The target was FeoA from Methanobacteriaceae.

Target sequence: MTTVNDLKPGETGIVKRHKVKGSLGKHLKEMGLVNGTPIKLERVAPLGYPVEIRIQGFSLALRKEEAESIELE

Starting nanobody, numbered sequentially along the chain: QVQLQESGGGLVQAGGSLRLSCAASGRTISIFVMGWYRQAPGKEREFVATIGIYGIPIYADSVKGRFTISRDNAKNTVYLQMNSLKPEDTAVYYCAARDVDPDDDDDDDSGEYNYWGQGTQVTVSS

In silico complex, binder last:
């Protein structure tokens, strides 16, 4: 199973499904994060987390558990 | 329950434009994430575009800069403006909708759309 945690900075993945919990998960669904959505890993913080992803024109930071919850194709 | 009906497909020359419409009935689309997918013969269904409840679009790389998704909640309709069409854009285009359920059960949430239209054929000739 490939997730956002498997991306290197600069790599793009295609969302297969996601199970991000809580308010962030709801927000991602409301914004349209669906099967087929491209996402890019932009940066990794100095301590490894959070990681910054880009979806079209916006970015958000993911904690380890959140990044693990986004399965990629 | 929401019903989706696509229209606006047809035959167009390469470089041309078409505007697809997806009329929704049964429920207002204001609380739905709306999207377009397409499927060419012998290929898997391919993501084209999505637009969230706040109106922010997301596009597949293959259509970015050429296609524009938009929504008009007052008309309960979603549009796909397709410019600079290429023969490889030939496909059946499907409108899809996913409501944003506050009581989400994450165990089976795959990011899949719940409702699908019947599709409209787009054929781009050279």
């Amino acid at each position: 199973m490939t997730t956002v945690n498997d991306l290197k900075p600069g790599e793009t993945g295609i969302v297969k499904r996601h199970k991000v919990k809580g308010s962030l998960g709801k927000h991602l669904k409301e914004m349209g994060l669906v099967n087929g959505t491209p996402i890019k890993l932009e940066r990794v913080a100095p301590l490894g987390y959070p990681v910054e992803i880009r979806i079209q024109g916006f970015s958000l930071a993911l904690r380890k558990e959140e990044a693990e919850s986004i399965e990629l194709e | 329950q929401v019903q989706l009906q696509e229209s606006g497909g047809g035959l167009v020359q390469a470089g041309g434009s078409l505007r697809l419409s997806c009329a929704a009935s049964g429920r207002t689309i204001s609380i739905f994430v709306m999207g377009w997918y397409r499927q060419a013969p012998g290929k898997e269904r391919e993501f084209v575009a999505t637009i969230g409840i706040y109106g922010i679009p997301i596009y597949a790389d293959s259509v970015k800069g050429r296609f524009t998704i938009s929504r008009d909640n007052a008309k309960n309709t979603v549009y796909l403006q397709m410019n600079s069409l290429k023969p490889e854009d030939t496909a059946v285009y499907y409108c899809a909708a996913r409501d944003v359920d506050p009581d989400d059960d994450d165990d089976d949430d795959s990011g899949e759309y719940n409702y699908w239209g019947q599709g409209t054929q787009v054929t781009v000739s050279s």

All structures and effects on binding were computed predictions, not measurements.

## Design 1

Ser110 in the binder's CDR3, which grazed target Arg17 and His18, was mutated to Gly. With this mutation, recognition of the target was predicted to improve, and the design replaced the start as the reference. Gly110 and neighbouring Gly111 both gained backbone hydrogen bonds to target His18, suggesting that the loop had settled better against this strand.

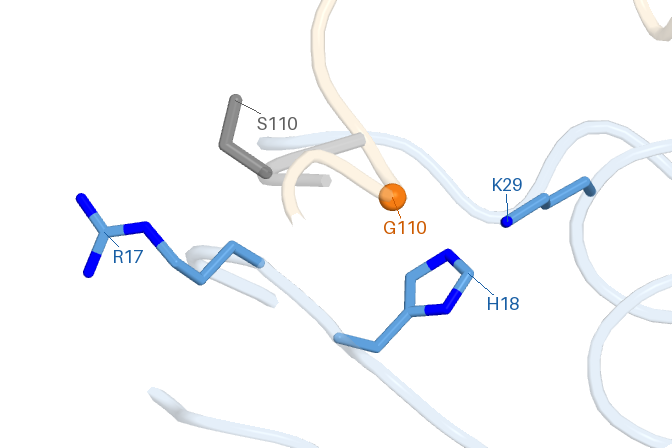
Ser110 to Gly, with the old side chain gray, the new residue orange, and target Arg17, His18 and Lys29 blue. Dashes in these pictures mark polar contacts in a single prediction; the discussion ignores those that don't recur across predictions.

## Design 2

Tyr54 to Leu replaced a CDR2 residue that hydrogen-bonded to target Glu30 and lay against Glu30 and Met31. For this variant, predicted affinity fell relative to the reference. Leu54 made no lasting contact, probably lacking the ring's reach and hydroxyl.

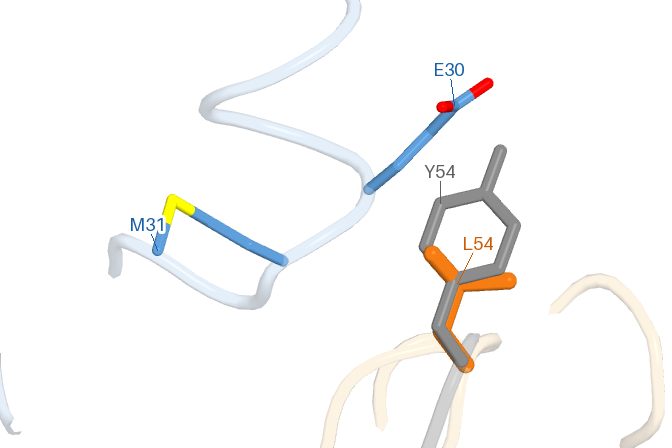
Tyr54 to Leu, with target Glu30 and Met31.

## Design 3

Ile58 to Val in CDR2 came with Asp105 to Tyr, Asp107 to Met and Gly110 to Gln in CDR3. Ile58 had rested on target Thr37, Ile55 and Gln56, the aspartates had brushed Lys26 and Lys19, and Gly110 had bonded to His18. Modelled affinity decreased greatly. No reliable pose emerged, and no single mutation could be blamed.

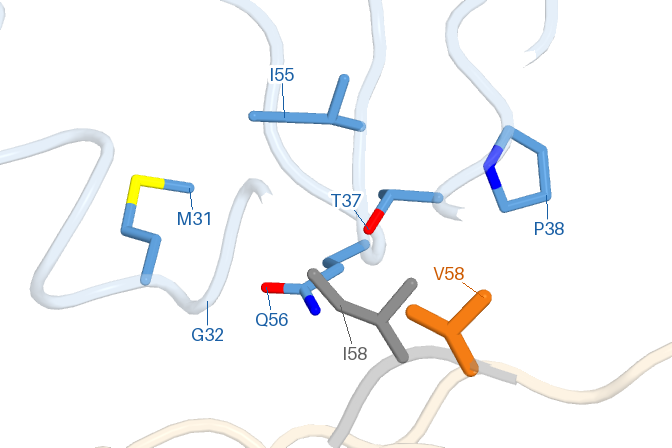
Ile58 to Val, with target Thr37, Ile55 and Gln56.

## Design 4

Gly111 to Met altered a CDR3 residue whose backbone bonded to target His18 and Asn35. Recognition was predicted to deteriorate sharply. The binder could not be placed with confidence, perhaps because a long side chain did not fit so close to the target's backbone.

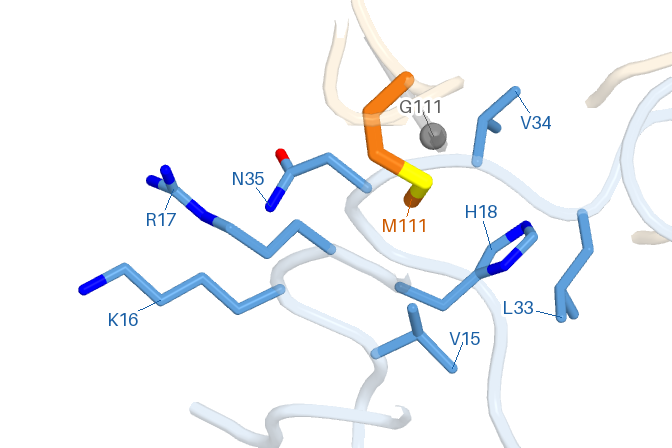
Gly111 to Met, with target Arg17, His18, Val34 and Asn35.

## Design 5

The binder received Ile58 to Phe, Asp106 to Ile, Gly110 to Glu and Gly111 to Ser. Ile58 had covered the target's Ile55 patch, Asp106 had skimmed Lys19, Lys21 and Gly22, and the glycines had held His18 and Asn35. Computed affinity fell far below the reference. Without a dependable pose, the cause remained unresolved.

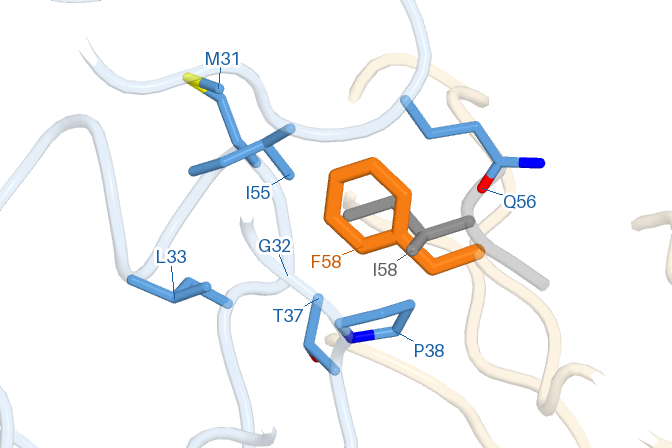
Ile58 to Phe, with target Thr37, Ile55 and Gln56.

## Design 6

Asp107 to Ile changed a CDR3 residue in light contact with target Lys19. Predicted affinity decreased steeply. Ile107 only grazed target Lys29, and binder Gly111 lost its bond to target His18. A hydrophobic residue may have unsettled this acidic loop beside a basic surface.

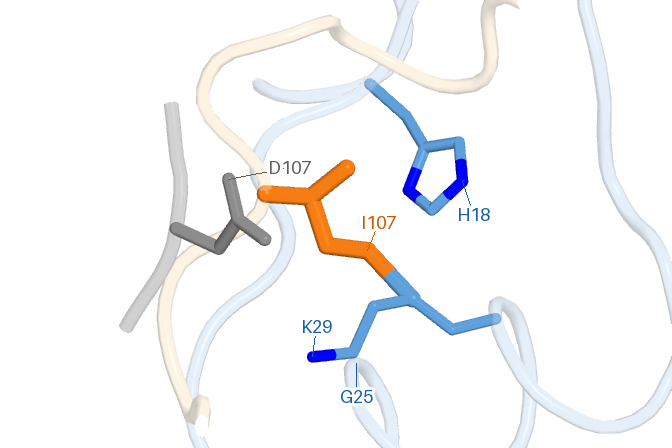
Asp107 to Ile, with target His18, Gly25 and Lys29.

## Design 7

The binder mutations were Ile58 to Trp, Val100 to Tyr, Asp107 to Gln and Gly111 to Gln. On the target, Ile58 had met the Ile55 patch, Val100 had touched Lys29 and Glu30, Asp107 had brushed Lys19, and Gly111 had bonded to His18 and Asn35. Recognition was expected to deteriorate severely. No trustworthy complex formed, possibly because of the combined bulk.

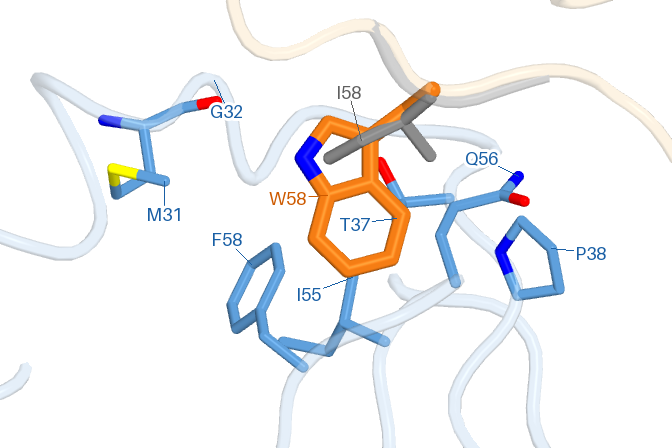
Ile58 to Trp, laid onto the earlier pose, with target Thr37, Ile55 and Phe58.

## Design 8

Asp109 to Gly removed a CDR3 side chain from a position just reaching target His18. For this variant, modelled affinity fell. Gly109 gained a backbone bond to His18, but binder Val33 and Val100 lost their packing against target Glu30. The freer loop may have shifted at a cost that outweighed its new contacts.

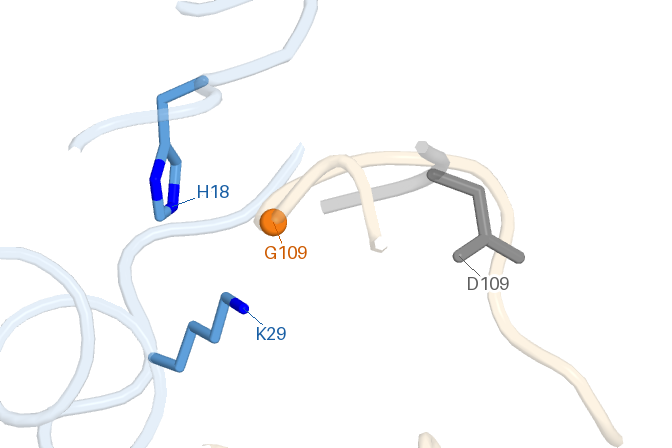
Asp109 to Gly, with the old binder laid onto the new pose, beside target His18 and Lys29.

## Design 9

Ile58 to Tyr changed only the CDR2 residue lying on target Thr37, Ile55 and Gln56. Computed affinity decreased greatly from the reference. The pose became uncertain, suggesting that this patch suited a compact aliphatic group better than a large ring.

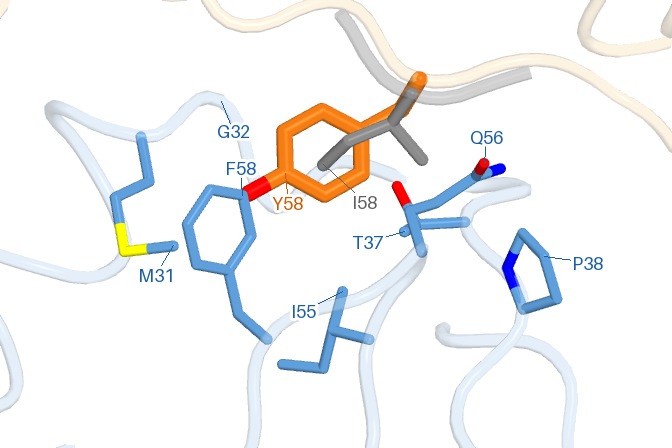
Ile58 to Tyr, with target Thr37, Ile55, Gln56 and Phe58.

## Design 10

Gly52 to Val added a side chain where CDR2 lightly touched target Glu30, Met31 and Gly32. Recognition was predicted to become much poorer. No reliable arrangement was found. Valine branches next to the backbone and may have crowded the end of the target helix.

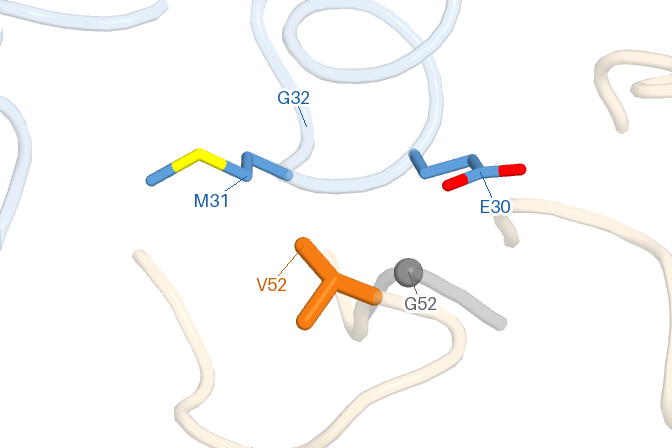
Gly52 to Val, with target Glu30, Met31 and Gly32.

## Design 11

Gly52 to Asn altered the same glancing contact with target Glu30, Met31 and Gly32. Predicted affinity rose greatly, and this design became the reference. Asn52 nestled against target Met31 and hydrogen-bonded to its backbone. Binder Ile58 also reached target Phe58, and binder Asp109 and Gly110 gained bonds to target His18, although a salt bridge to Arg17 was lost. Asparagine, branching farther out than valine, probably filled the gap without crowding it.

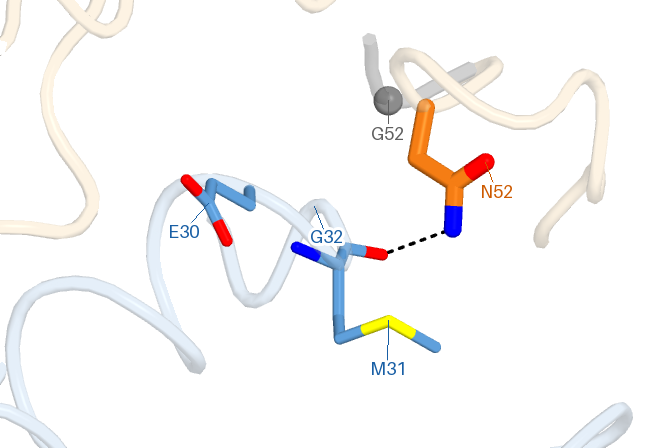
Gly52 to Asn, with target Glu30, Met31 and Gly32.

## Design 12

Ile31 to Arg replaced a CDR1 residue with no stable target contact. Modelled affinity decreased sharply. Arg31 formed a salt bridge with target Glu30 but sat near positively charged Lys26, while binder Val33, Phe47 and Ile58 each lost some packing. The new ion pair apparently did not repay those costs.

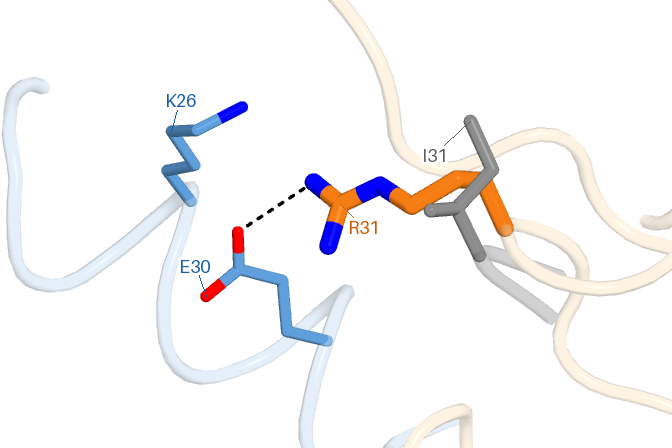
Ile31 to Arg, with target Lys26 and Glu30.

## Design 13

The binder received Val33 to Ile, Tyr59 to Thr, Gly111 to Ser and Tyr113 to Trp. On the target, Val33 had touched Glu30 and Gly32, Tyr59 had bonded to Gln56, Gly111 had held His18 and Asn35, and Tyr113 had rested on Val34. Recognition was predicted to deteriorate greatly.

Ser111 traded glycine's bonds for one to the target's Lys16 backbone and packed against Arg17, Val34 and Asn35. The other mutated positions kept their partners, and despite some lost packing elsewhere, the contacts did not explain so large a drop.

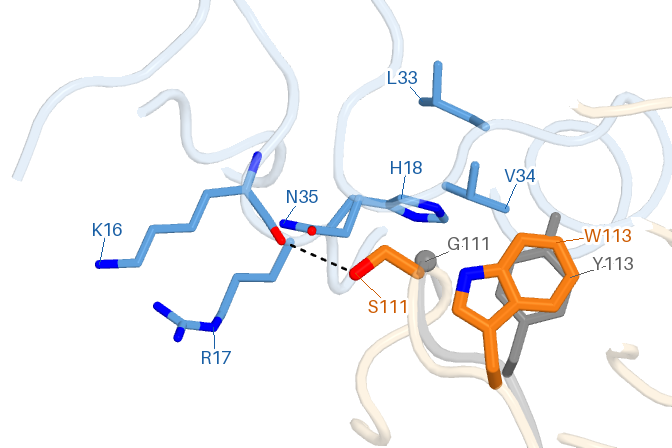
Gly111 to Ser and Tyr113 to Trp, with target Lys16, Arg17, Val34 and Asn35.

## Design 14

Asn52 to Ser shortened the CDR2 side chain that touched target Met31 and bonded to its backbone. Predicted affinity stayed about level, and the reference kept Asn52. Ser52 retained the packing without the hydrogen bond, so a snug fit probably mattered more than that bond.

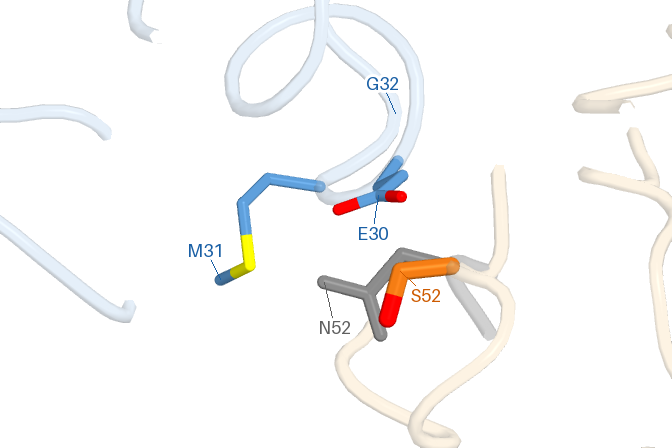
Asn52 to Ser, with target Glu30, Met31 and Gly32.

## Design 15

Tyr54 to Arg in CDR2 accompanied Arg98 to Gly, Pro102 to Asp and Gly111 to Ser in CDR3. Tyr54 had lain on target Met31, Arg98 near like-charged Lys29 and Pro102 just beside Lys26, while Gly111 had bonded to His18 and Asn35. Computed affinity decreased drastically. There was no credible pose from which to assign a cause.

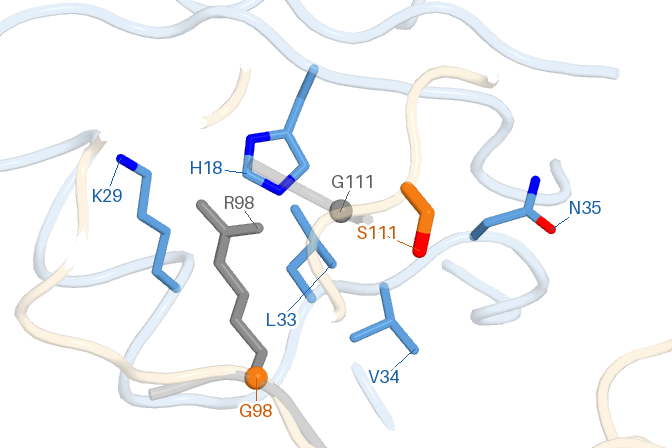
Gly111 to Ser and Arg98 to Gly, laid onto the earlier pose, with target His18, Lys29 and Asn35.

## Design 16

The binder mutations were Ile58 to Gln, Val100 to Trp, Asp108 to Trp and Gly111 to Arg. Ile58 had covered target Thr37, Ile55 and Phe58, and Val100 had met Lys29 and Glu30. Asp108 had skimmed target His18 and Lys19, and Gly111 had held His18 and Asn35. Recognition was expected to worsen severely. The binder found no settled placement. Arg111 may have crowded the site as proposed for methionine, but its effect was not isolated.

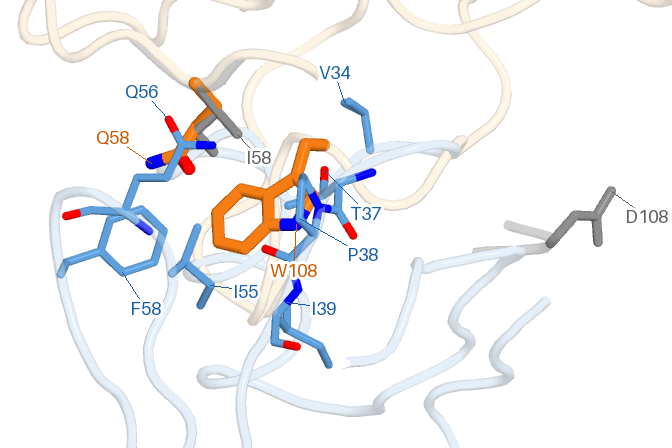
Ile58 to Gln and Asp108 to Trp, laid onto the earlier pose, with target Thr37, Ile55 and Phe58.

## Design 17

Ile31 to Arg in CDR1 came with Pro102 to Asp, Gly111 to Ser and Tyr113 to Phe in CDR3. Ile31 had lacked a steady partner, Pro102 had grazed target Lys26, Gly111 had bonded to His18 and Asn35, and Tyr113 had covered Val34. For this variant, predicted affinity rose, and all four mutations entered the reference.

Arg31 again paired with target Glu30, Phe113 stayed on Val34, and Asp102 made no lasting contact. Ser111 bonded to the target's Lys16 backbone and, unlike in design 13, kept the Asn35 bond. Binder Asp101 and Asp108 gained salt bridges to target Lys26 and Lys29, respectively. A rearranged loop may have offset the repulsion between Arg31 and target Lys26, but no mutation could be credited alone.

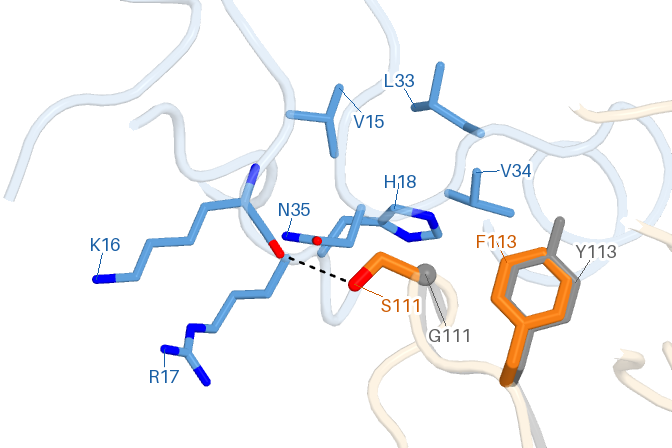
Gly111 to Ser and Tyr113 to Phe, with target Lys16, Arg17, Val34 and Asn35.

## Design 18

Asn52 to Ser and Tyr54 to Leu in CDR2 joined Asp106 to Glu and Gly110 to Asp in CDR3. Asn52 had bonded to target Met31, Tyr54 to Glu30 and Gly110 to His18, while Asp106 had paired with Lys21. Modelled affinity decreased, and the reference stood.

Asp110 kept its backbone bond and added a salt bridge to target Lys19, and Ser52 still touched Met31, but Leu54 and Glu106 lost their partners. Designs 2 and 14 pointed to Leu54 as a likelier contributor than Ser52.

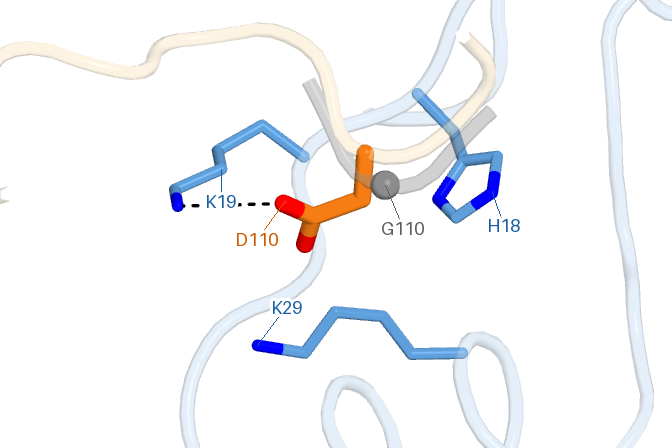
Gly110 to Asp, with target His18, Lys19 and Lys29.

## What the predictions favored

Design 17 was the best overall, with predicted binding far better than the start. It carried Ile31 to Arg, Gly52 to Asn, Pro102 to Asp, Ser110 to Gly, Gly111 to Ser and Tyr113 to Phe.

Final sequence: QVQLQESGGGLVQAGGSLRLSCAASGRTISRFVMGWYRQAPGKEREFVATINIYGIPIYADSVKGRFTISRDNAKNTVYLQMNSLKPEDTAVYYCAARDVDDDDDDDDDGSEFNYWGQGTQVTVSS

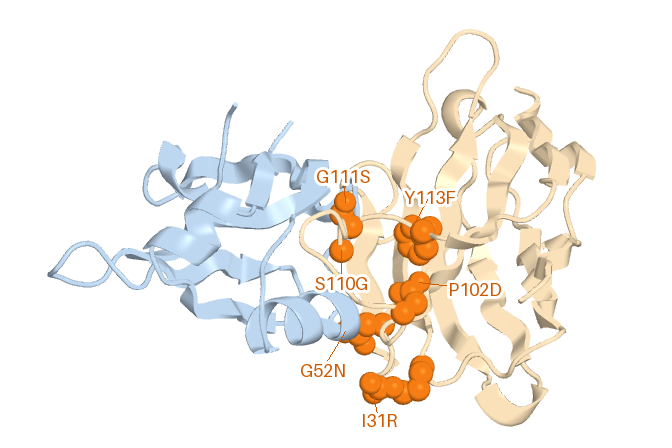
The final complex, with the target pale blue, the binder pale orange and side chains that differ from the start as orange spheres.

In CDR2, the predictions favored a small polar residue, Asn or Ser, at position 52 against target Met31, Tyr54 reaching target Glu30, and Ile58 on target Thr37, Ile55 and Phe58. Binder Phe47 and an aromatic ring at 113 covered target Val34, while binder Tyr37 bonded to the backbone of target Asn35.

In CDR3, they favored Gly at 110 and Gly or Ser at 111, allowing backbone bonds to target His18 and Asn35, along with aspartates facing target Lys21, Lys26 and Lys29. Binder Arg31 and Ser111 were favored only when combined with Asp102 and Phe113.

The binder changes to avoid, each predicted to weaken binding on its own, were Arg at 31, Val at 52, Leu at 54, Tyr at 58, Ile at 107, Gly at 109 and a long side chain such as Met at 111.